A glutamate sits among valine, isoleucine and histidine side chains on the strands of TsaE, a tRNA threonylcarbamoyladenosine biosynthesis protein from Pseudomonadota. That surface is the target here, and the binder is a 116-residue nanobody. All structures and binding outcomes described come from computational prediction, not measurement.

Target sequence: MVHSPDVTAVFSLPDEAATQLLGETLAPLLQPGLVIFLEGDLGAGKTTLSRAMIRALGHRGSVKSPTYSLVEVYVISSLYLYHFDFYRFESPEEFFDAGFDEYFNDSAICLVEWPERAQGCLPPPDLRLRLHHAGLGRILEAVADTPQGQACLNALIPAMGADNSSDTPAPR

Starting nanobody: EVQLQASGGGLVQAGGSLRLSCAASRSDFSIVYWGWYRQAPGKQRELVASIFDDGSTYYPDSVKGRFAISRDNAENTVYLQMNSLKPEDTAVYYCNTVDSNFKQFWGQGTQVTVSS

Predicted structure:
Amino acid sequence: MVHSPDVTAVFSLPDEAATQLLGETLAPLLQPGLVIFLEGDLGAGKTTLSRAMIRALGHRGSVKSPTYSLVEVYVISSLYLYHFDFYRFESPEEFFDAGFDEYFNDSAICLVEWPERAQGCLPPPDLRLRLHHAGLGRILEAVADTPQGQACLNALIPAMGADNSSDTPAPR
Amino acid sequence: EVQLQASGGGLVQAGGSLRLSCAASRSDFSIVYWGWYRQAPGKQRELVASIFDDGSTYYPDSVKGRFAISRDNAENTVYLQMNSLKPEDTAVYYCNTVDSNFKQFWGQGTQVTVSS
């Protein structure tokens, strides 16, 4: 018995507004140094969630998809936020030549879409957000892998309320 | 109101197997998600398996390769096959579901105890 405890939650996201609200609620709970993996198929809402978080942290300009550039950088006051999209990622050489390993530091928040495409190059995440299609909406499974991710997720659950949380105990 | 009835828990020796099941009492709407969670005394609840309406599944590393989730859509039932059980698997196991209207429901839980 040597692995870190996992903290998990499931959120029902019936429409895009629900995905945006989750991102807006999560953003103020983020701390510098967090690595957040955004997982799910094309169109699952990863970019919608990322955009909501970036805007909620205070970014006022456009939020461009990093699909072509692999990363978009946001400076919000003294906070650096790096939004990665590895969908088009081709090789570990590209990762290290671009210096992406230096972006994962104690002063920054990293939002990483398609982290499985850069397997072997990335640090372990603090929080994994797994989005899955469900009719017109989405189901989000959140898994917190580190104490810092756990603190973030434990604060998110009550902020989203009982009807969007899986951590509510079974009915009496 | 949907009620979930979980069963199949019990006492088992390390290395043994158990099969949990959980049935929904109503099916007014399609089920789009089933999850199995566990909670040991003094610990937070953790996901151990999930399955979506398209059949895709997820397992954390602590149980991957030992646990298998499956569903029977006709019976609105989810199963968890637990193999190679360890004392660390001792917990109350809860089923959870989300329907096509995005309502979540939780079962009462079933105790699994793995003796060394």
């Amino acid at each position: 018995m040597v692995h870190s405890p996992d903290v998990t939650a499931v959120f029902s996201l019936p429409d895009e507004a629900a995905t945006q609200l989750l991102g807006e609620t999560l953003a103020p709970l983020l701390q510098p140094g967090l690595v957040i993996f955004l997982e799910g198929d094309l169109g699952a809402g990863k970019t919608t969630l990322s955009r909501a978080m970036i805007r909620a942290l205070g970014h006022r300009g456009s939020v461009k998809s990093p699909t072509y550039s692999l990363v978009e950088v946001y400076v919000i006051s003294s906070l650096y936020l790096y939004h990665f999209d590895f969908y088009r990622f081709e090789s570990p050489e590209e990762f290290f030549d671009a210096g992406f390993d230096e972006y994962f530091n104690d002063s920054a928040i990293c939002l990483v879409e398609w982290p499985e495409r850069a397997q072997g190059c990335l640090p372990p995440p603090d929080l994994r957000l797994r989005l899955h299609h469900a009719g017109l909406g989405r189901i989000l499974e959140a898994v917190a892998d580190t104490p810092q991710g756990q603190a973030c997720l434990n604060a998110l659950i009550p902020a989203m309320g009982a009807d969007n949380s899986s951590d509510t105990p079974a009915p009496r | 109101e949907v009620q979930l009835q979980a069963s199949g828990g019990g006492l088992v020796q390390a290395g043994g197997s158990l099969r949990l099941s959980c049935a929904a009492s109503r099916s007014d709407f399609s089920i789009v998600y089933w999850g199995w969670y566990r909670q040991a005394p003094g610990k937070q609840r953790e996901l151990v398996a999930s399955i979506f309406d398209d059949g895709s599944t997820y397992y954390p590393d602590s149980v991957k390769g030992r646990f298998a989730i499956s569903r029977d859509n006709a019976e609105n039932t989810v199963y968890l096959q637990m193999n190679s059980l360890k004392p660390e698997d001792t917990a109350v196991y809860y089923c959870n579901t989300v329907d096509s209207n995005f309502k979540q429901f939780w079962g009462q839980g079933t105790q699994v105890t793995v003796s060394s």

Residues are numbered sequentially along each chain, without an antibody scheme. Each trial mutates the best nanobody so far, called the template.

Relative to the starting template, would lysine in place of Tyr33 and threonine in place of Tyr58 be expected to raise or lower binding?

Lower it sharply, most likely. Tyr33, in the binder's CDR1 loop, rests against target Val10 and Ile139 and hydrogen-bonds to that glutamate, Glu141. Tyr58, in CDR2, hydrogen-bonds to target Arg128 and lies against Arg130. The variant cannot be placed reliably, and the mutations' effects cannot be separated.

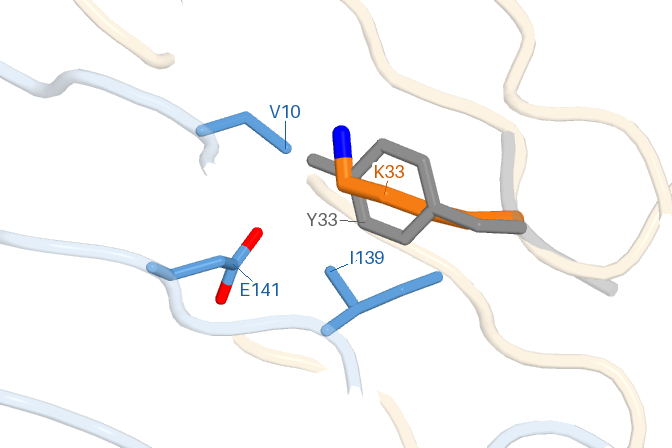
Lysine in place of Tyr33 near target Val10, Ile139 and Glu141, with the old side chain gray, the new one orange and target residues blue. The close-ups each come from a single predicted structure, whose polar contacts are dashed; some don't hold up in repeat predictions, and the text doesn't count them.

Is there any predicted binding benefit from serine in place of Tyr33 with glutamate in place of Asp53?

None; the pair is a large predicted liability, with no dependable binding geometry. Asp53, in CDR2, only grazes target His133, so losing the well-packed tyrosine ring is the likelier cause.

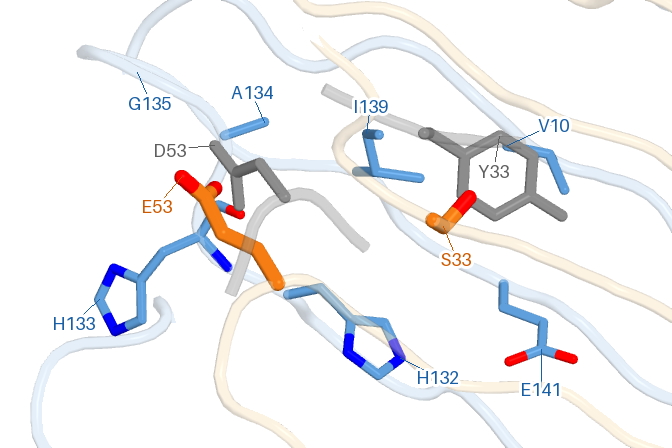
Serine in place of Tyr33 and glutamate in place of Asp53, near target Val10, His133, Ile139 and Glu141.

How would predicted binding shift if the binder took on asparagine in place of Phe102?

It would likely weaken greatly. This CDR3 ring nestles among target Ser12, Leu13, Pro14, Ala134, Gly137 and Ile139. A small polar amide presumably cannot cover that largely nonpolar patch, and the binder's position becomes uncertain.

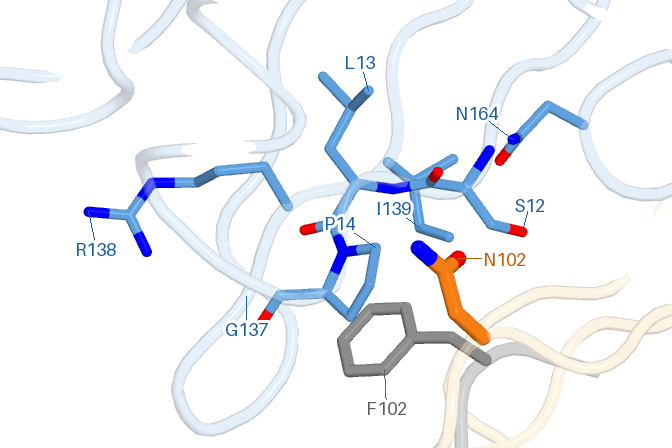
Asparagine in place of Phe102, overlaid on the template's pose near target Leu13, Pro14 and Ile139.

Would leucine in place of Phe52 and aspartate in place of Ser100 be expected to raise or lower binding?

Lower it, most likely, and no convincing complex emerges. Phe52, in CDR2, lies against target His132 and Ile139, while Ser100, in CDR3, has no lasting contact. The lost ring, the added charge or both could be responsible.

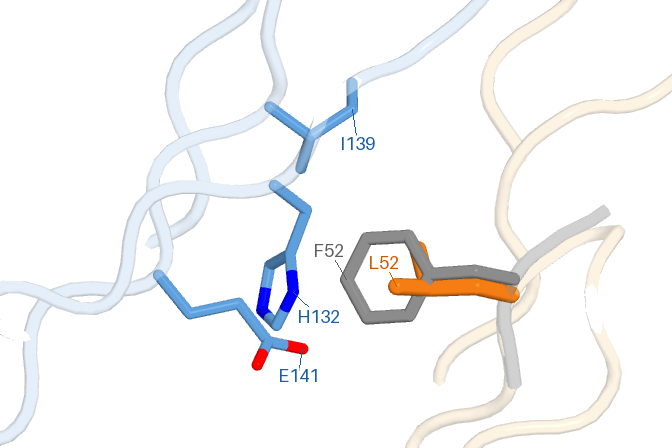
Leucine in place of Phe52, near target His132, Ile139 and Glu141.

Any expected binding benefit from leucine in place of Asp53?

No benefit and no harm are predicted, so the template stays. A glancing contact with target His133 disappears, and binder Tyr94 gains one with target Pro169. Position 53 appears peripheral.

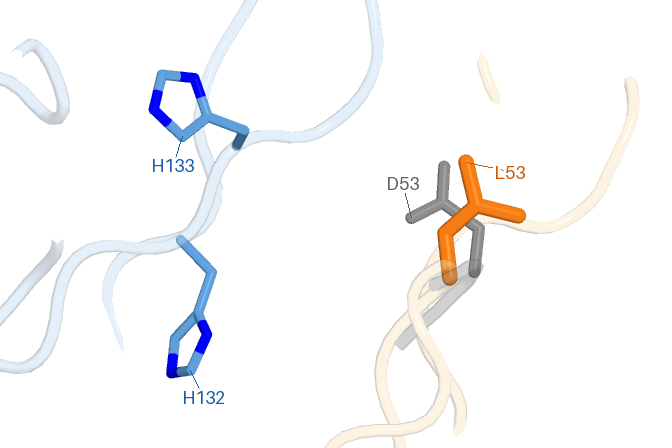
Leucine in place of Asp53, near target His132 and His133.

How would modelled binding shift with asparagine in place of Tyr58?

It would probably strengthen, and this variant becomes the template. Position 58 trades its contacts with target Arg128 and Arg130 for a hydrogen bond to Glu141. The binder also shifts, bringing its Tyr94 against target Pro171 and its Glu1 near the like-charged target Asp167. A smaller side chain may let it settle more comfortably.

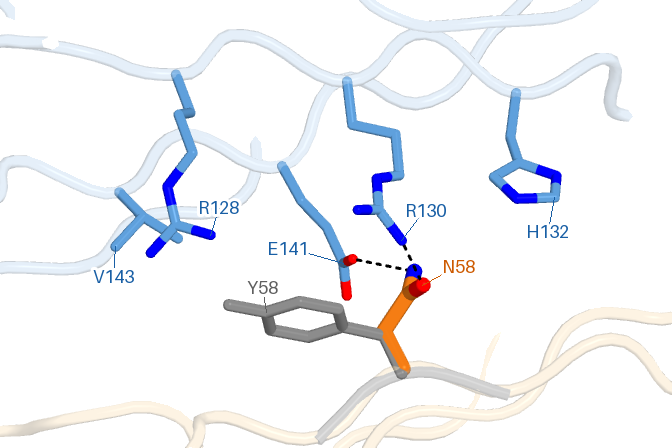
Asparagine in place of Tyr58, near target Arg128, Arg130 and Glu141.

Relative to this template, would threonine in place of Tyr33 be expected to raise or lower binding?

Lower it greatly, most likely, leaving no reliable placement. This time the tyrosine alone changes. Threonine keeps a hydroxyl but is probably too short to cover target Val10 and Ile139 while reaching Glu141.

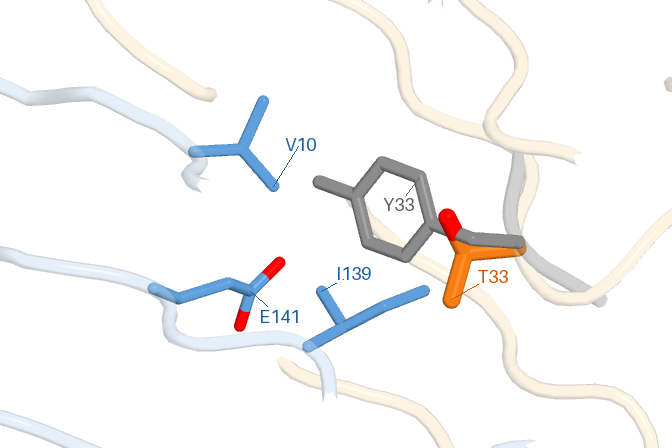
Threonine in place of Tyr33, overlaid on the template's pose near target Val10, Ile139 and Glu141.

Does computed binding gain anything from glycine in place of Asn58?

Neither gain nor harm is predicted, and asparagine stays. The hydrogen bond to target Glu141 vanishes at no evident cost, suggesting that the earlier gain owes more to removing tyrosine than to forming that bond.

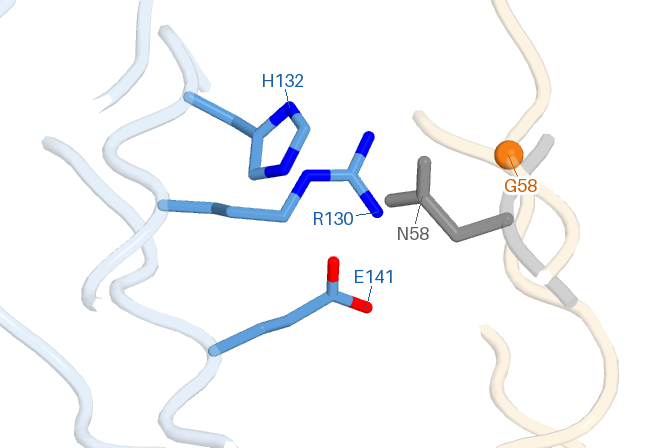
Glycine in place of Asn58, near target Arg130, His132 and Glu141.

How would predicted binding respond to isoleucine in place of Phe102?

It would likely weaken severely, and the modelled complex becomes unreliable. Phe102 covers the patch around target Leu13 and Pro14, and its backbone hydrogen-bonds to Ser12. Isoleucine is also nonpolar, so the patch seems to need the ring's size or flatness as well.

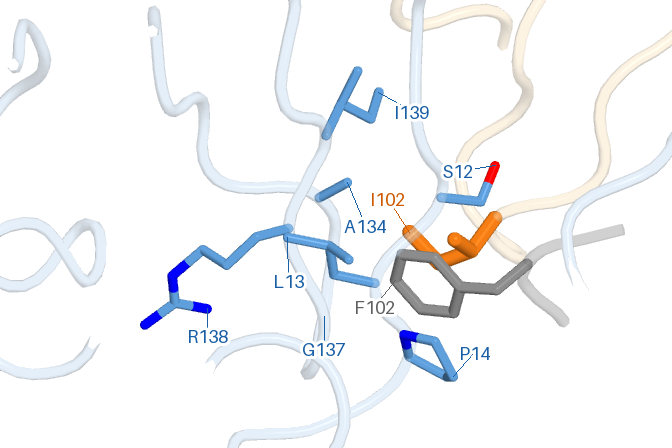
Isoleucine in place of Phe102, near target Ser12, Leu13, Pro14 and Ile139.

Would phenylalanine in place of Val32 be expected to raise or lower binding?

Raise it, most likely, and the mutation joins the template. Valine at this CDR1 position touches only target Ala134, whereas phenylalanine also reaches Gly135. Such small target residues plausibly leave room for a ring to lie close to the backbone.

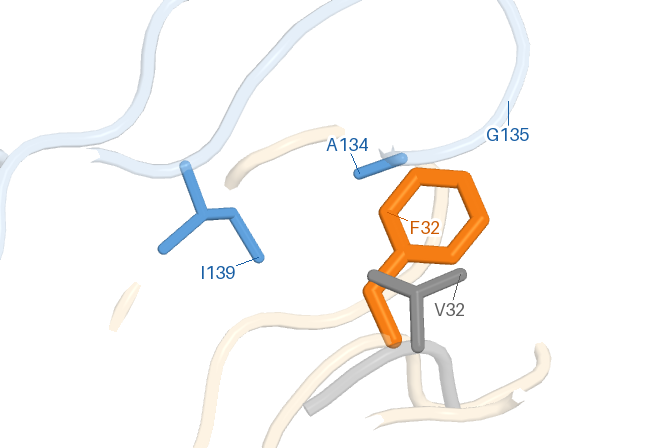
Phenylalanine in place of Val32, near target Ala134, Gly135 and Ile139.

Any expected binding benefit from aspartate in place of Ser50?

None; it is a major predicted liability. Ser50, in CDR2, hydrogen-bonds to target Glu141, and aspartate probably repels that carboxylate. The binder adopts a different pose, in which Asp50 merely brushes target Ser12.

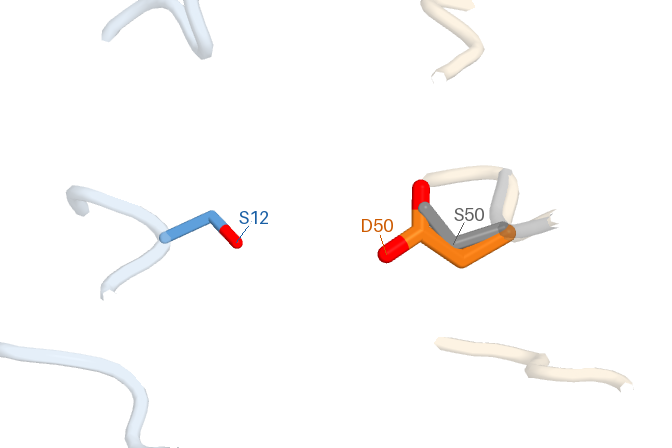
Aspartate in place of Ser50 near target Ser12, with the template overlaid on the variant's pose.

How would modelled binding shift if the binder took on methionine in place of Trp34?

It would likely weaken. Neither side chain at this CDR1 position steadily touches the target, yet packing is lost between binder Tyr33 and target Glu141, and between binder Trp106 and target Ala170. The tryptophan may brace the binding surface from within.

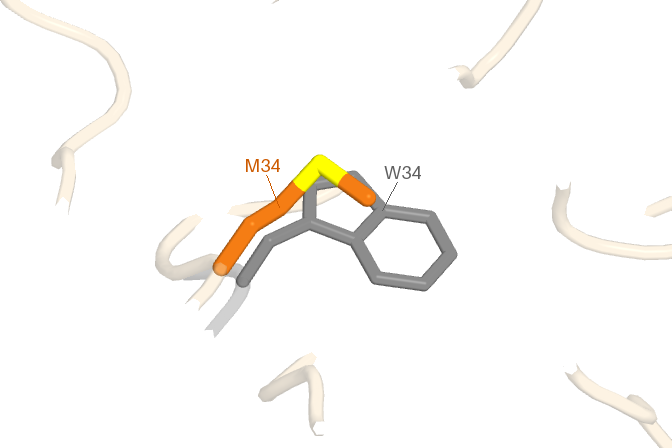
Methionine in place of Trp34, with no target residue close enough to draw.

Would tyrosine in place of Val98 be expected to raise or lower binding?

Lower it steeply, most likely. Val98, in CDR3, sits against target Ile139. The much larger tyrosine may crowd that spot, though the variant's placement is too uncertain to confirm a clash.

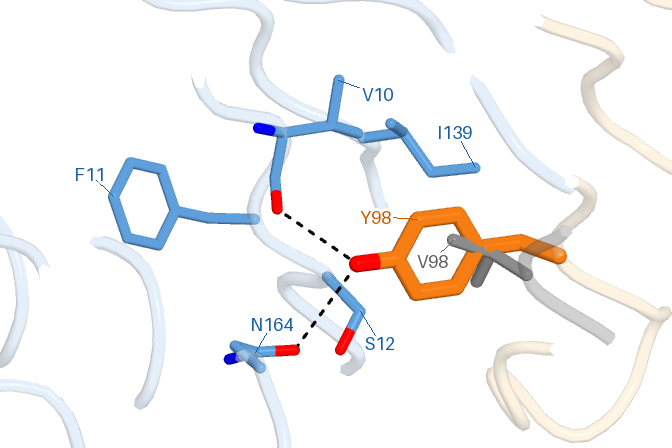
Tyrosine in place of Val98, near target Val10, Ser12 and Ile139.

Is there any benefit from isoleucine in place of Val98 with leucine in place of Asp99?

Yes, a predicted benefit, and both enter the template. Ile98 meets target Ile139 just as valine does, and position 99 has no stable target contact before or after. The contacts do not explain the gain, and neither mutation can be credited alone.

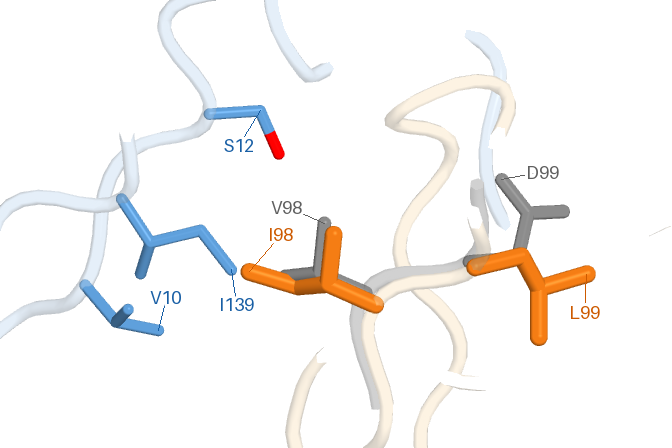
Isoleucine in place of Val98 and leucine in place of Asp99, near target Val10, Ser12 and Ile139.

How would computed binding shift with methionine in place of Phe52 and leucine in place of Gln104?

It would likely weaken greatly, with no trustworthy pose remaining. Gln104, in CDR3, only skims target Val10, Ser12 and Asp167. Suspicion falls more on losing the ring against target His132 and Ile139, but that change is not isolated.

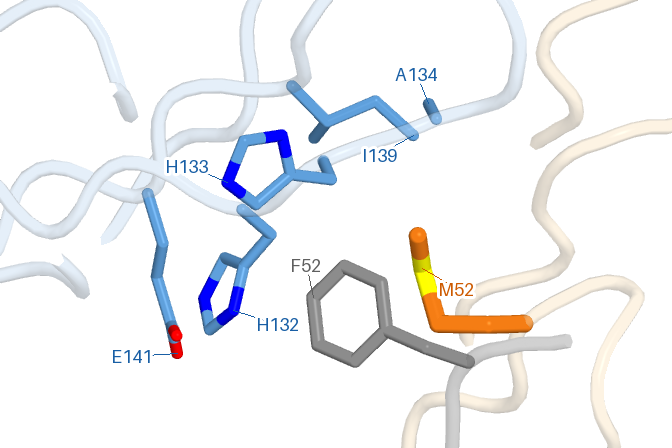
Methionine in place of Phe52, near target His132, Ile139 and Glu141.

Would leucine in place of Phe32 be expected to raise or lower binding?

Neither; binding is predicted to stay about the same, and phenylalanine remains. Leucine still touches target Ala134 but not Gly135. Binder Asp54 loses its hydrogen bond to target His132, and binder Phe102 its contact with target Ala134, so these interactions appear individually modest.

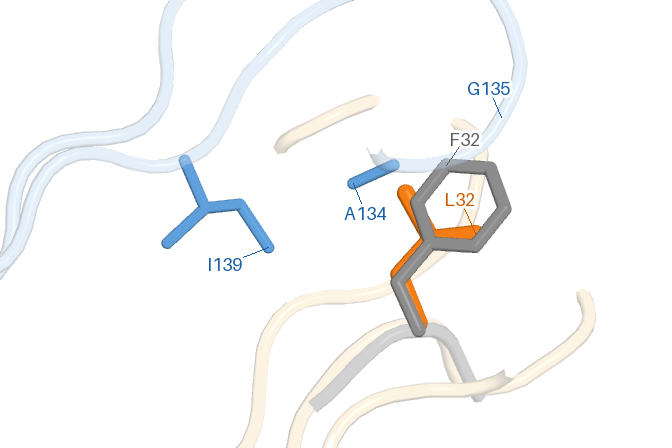
Leucine in place of Phe32, near target Ala134, Gly135 and Ile139.

Any expected binding benefit from glutamate in place of Tyr33 with threonine in place of Ile98?

None; a heavy loss is predicted, and the binder finds no clear seat. Glutamate would bring negative charge toward target Glu141, and both mutations remove nonpolar surface facing Ile139. Either effect could contribute.

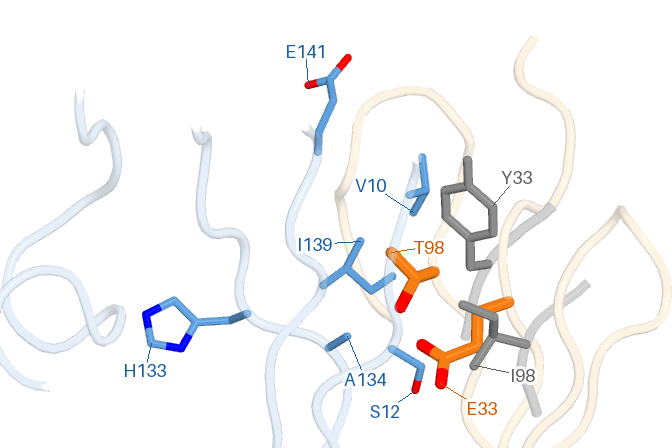
Glutamate in place of Tyr33 and threonine in place of Ile98, near target Val10, Ile139 and Glu141.

How would predicted binding shift if the binder took on histidine in place of Tyr33?

It would probably not shift, and tyrosine stays. Histidine keeps the packing against target Ile139 and the hydrogen bond to Glu141, but misses Val10. Binder Phe52 gains contact with target Glu141, while binder Phe102 loses its backbone bond to target Ser12 and its contact with Leu13. A hydrogen-bonding ring seems to be what position 33 needs.

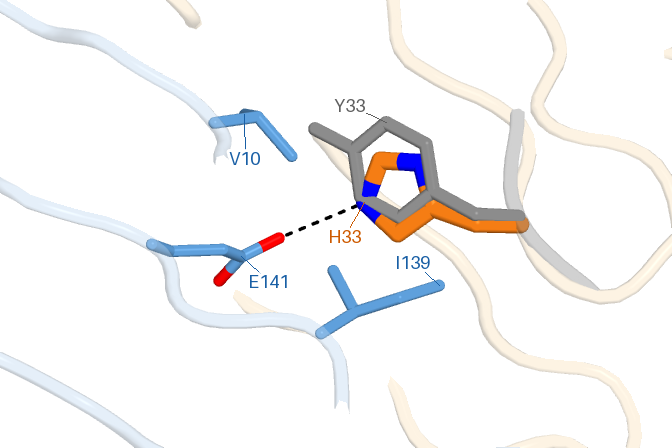
Histidine in place of Tyr33, near target Val10, Ile139 and Glu141.

The best design overall carries phenylalanine in place of Val32, asparagine in place of Tyr58, isoleucine in place of Val98 and leucine in place of Asp99. It is predicted to bind far better than the start, with a confidently modelled interface.

Final nanobody: EVQLQASGGGLVQAGGSLRLSCAASRSDFSIFYWGWYRQAPGKQRELVASIFDDGSTNYPDSVKGRFAISRDNAENTVYLQMNSLKPEDTAVYYCNTILSNFKQFWGQGTQVTVSS

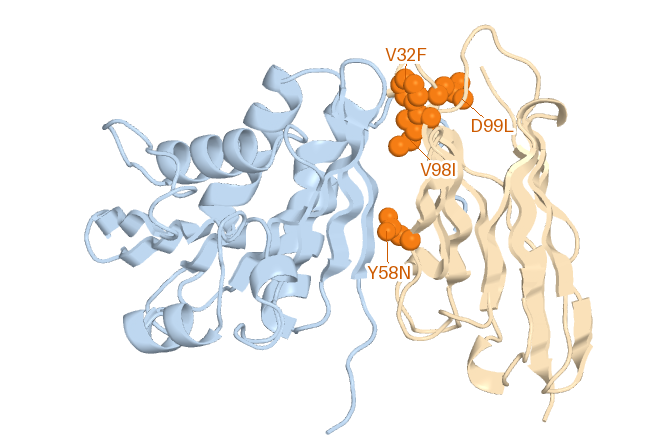
The final complex, with the target pale blue, the binder pale orange and side chains that differ from the start as orange spheres.

What does this target want from a binder?

The predictions favor nonpolar cover around target Ile139 and neutral hydrogen-bond donors around Glu141. On the binder, that means tyrosine or histidine at 33, serine at 50, and phenylalanine at 102 against target Leu13 and Pro14. Phe52 looks worth keeping, although it changes only alongside other mutations, and Trp34 seems to give indirect support. The predictions also favor phenylalanine or leucine at 32, asparagine or glycine over tyrosine at 58, and Ile98 paired with Leu99. They disfavor negative charge facing target Glu141, a residue as bulky as tyrosine at binder position 98, and loss of the ring at 33 or 102.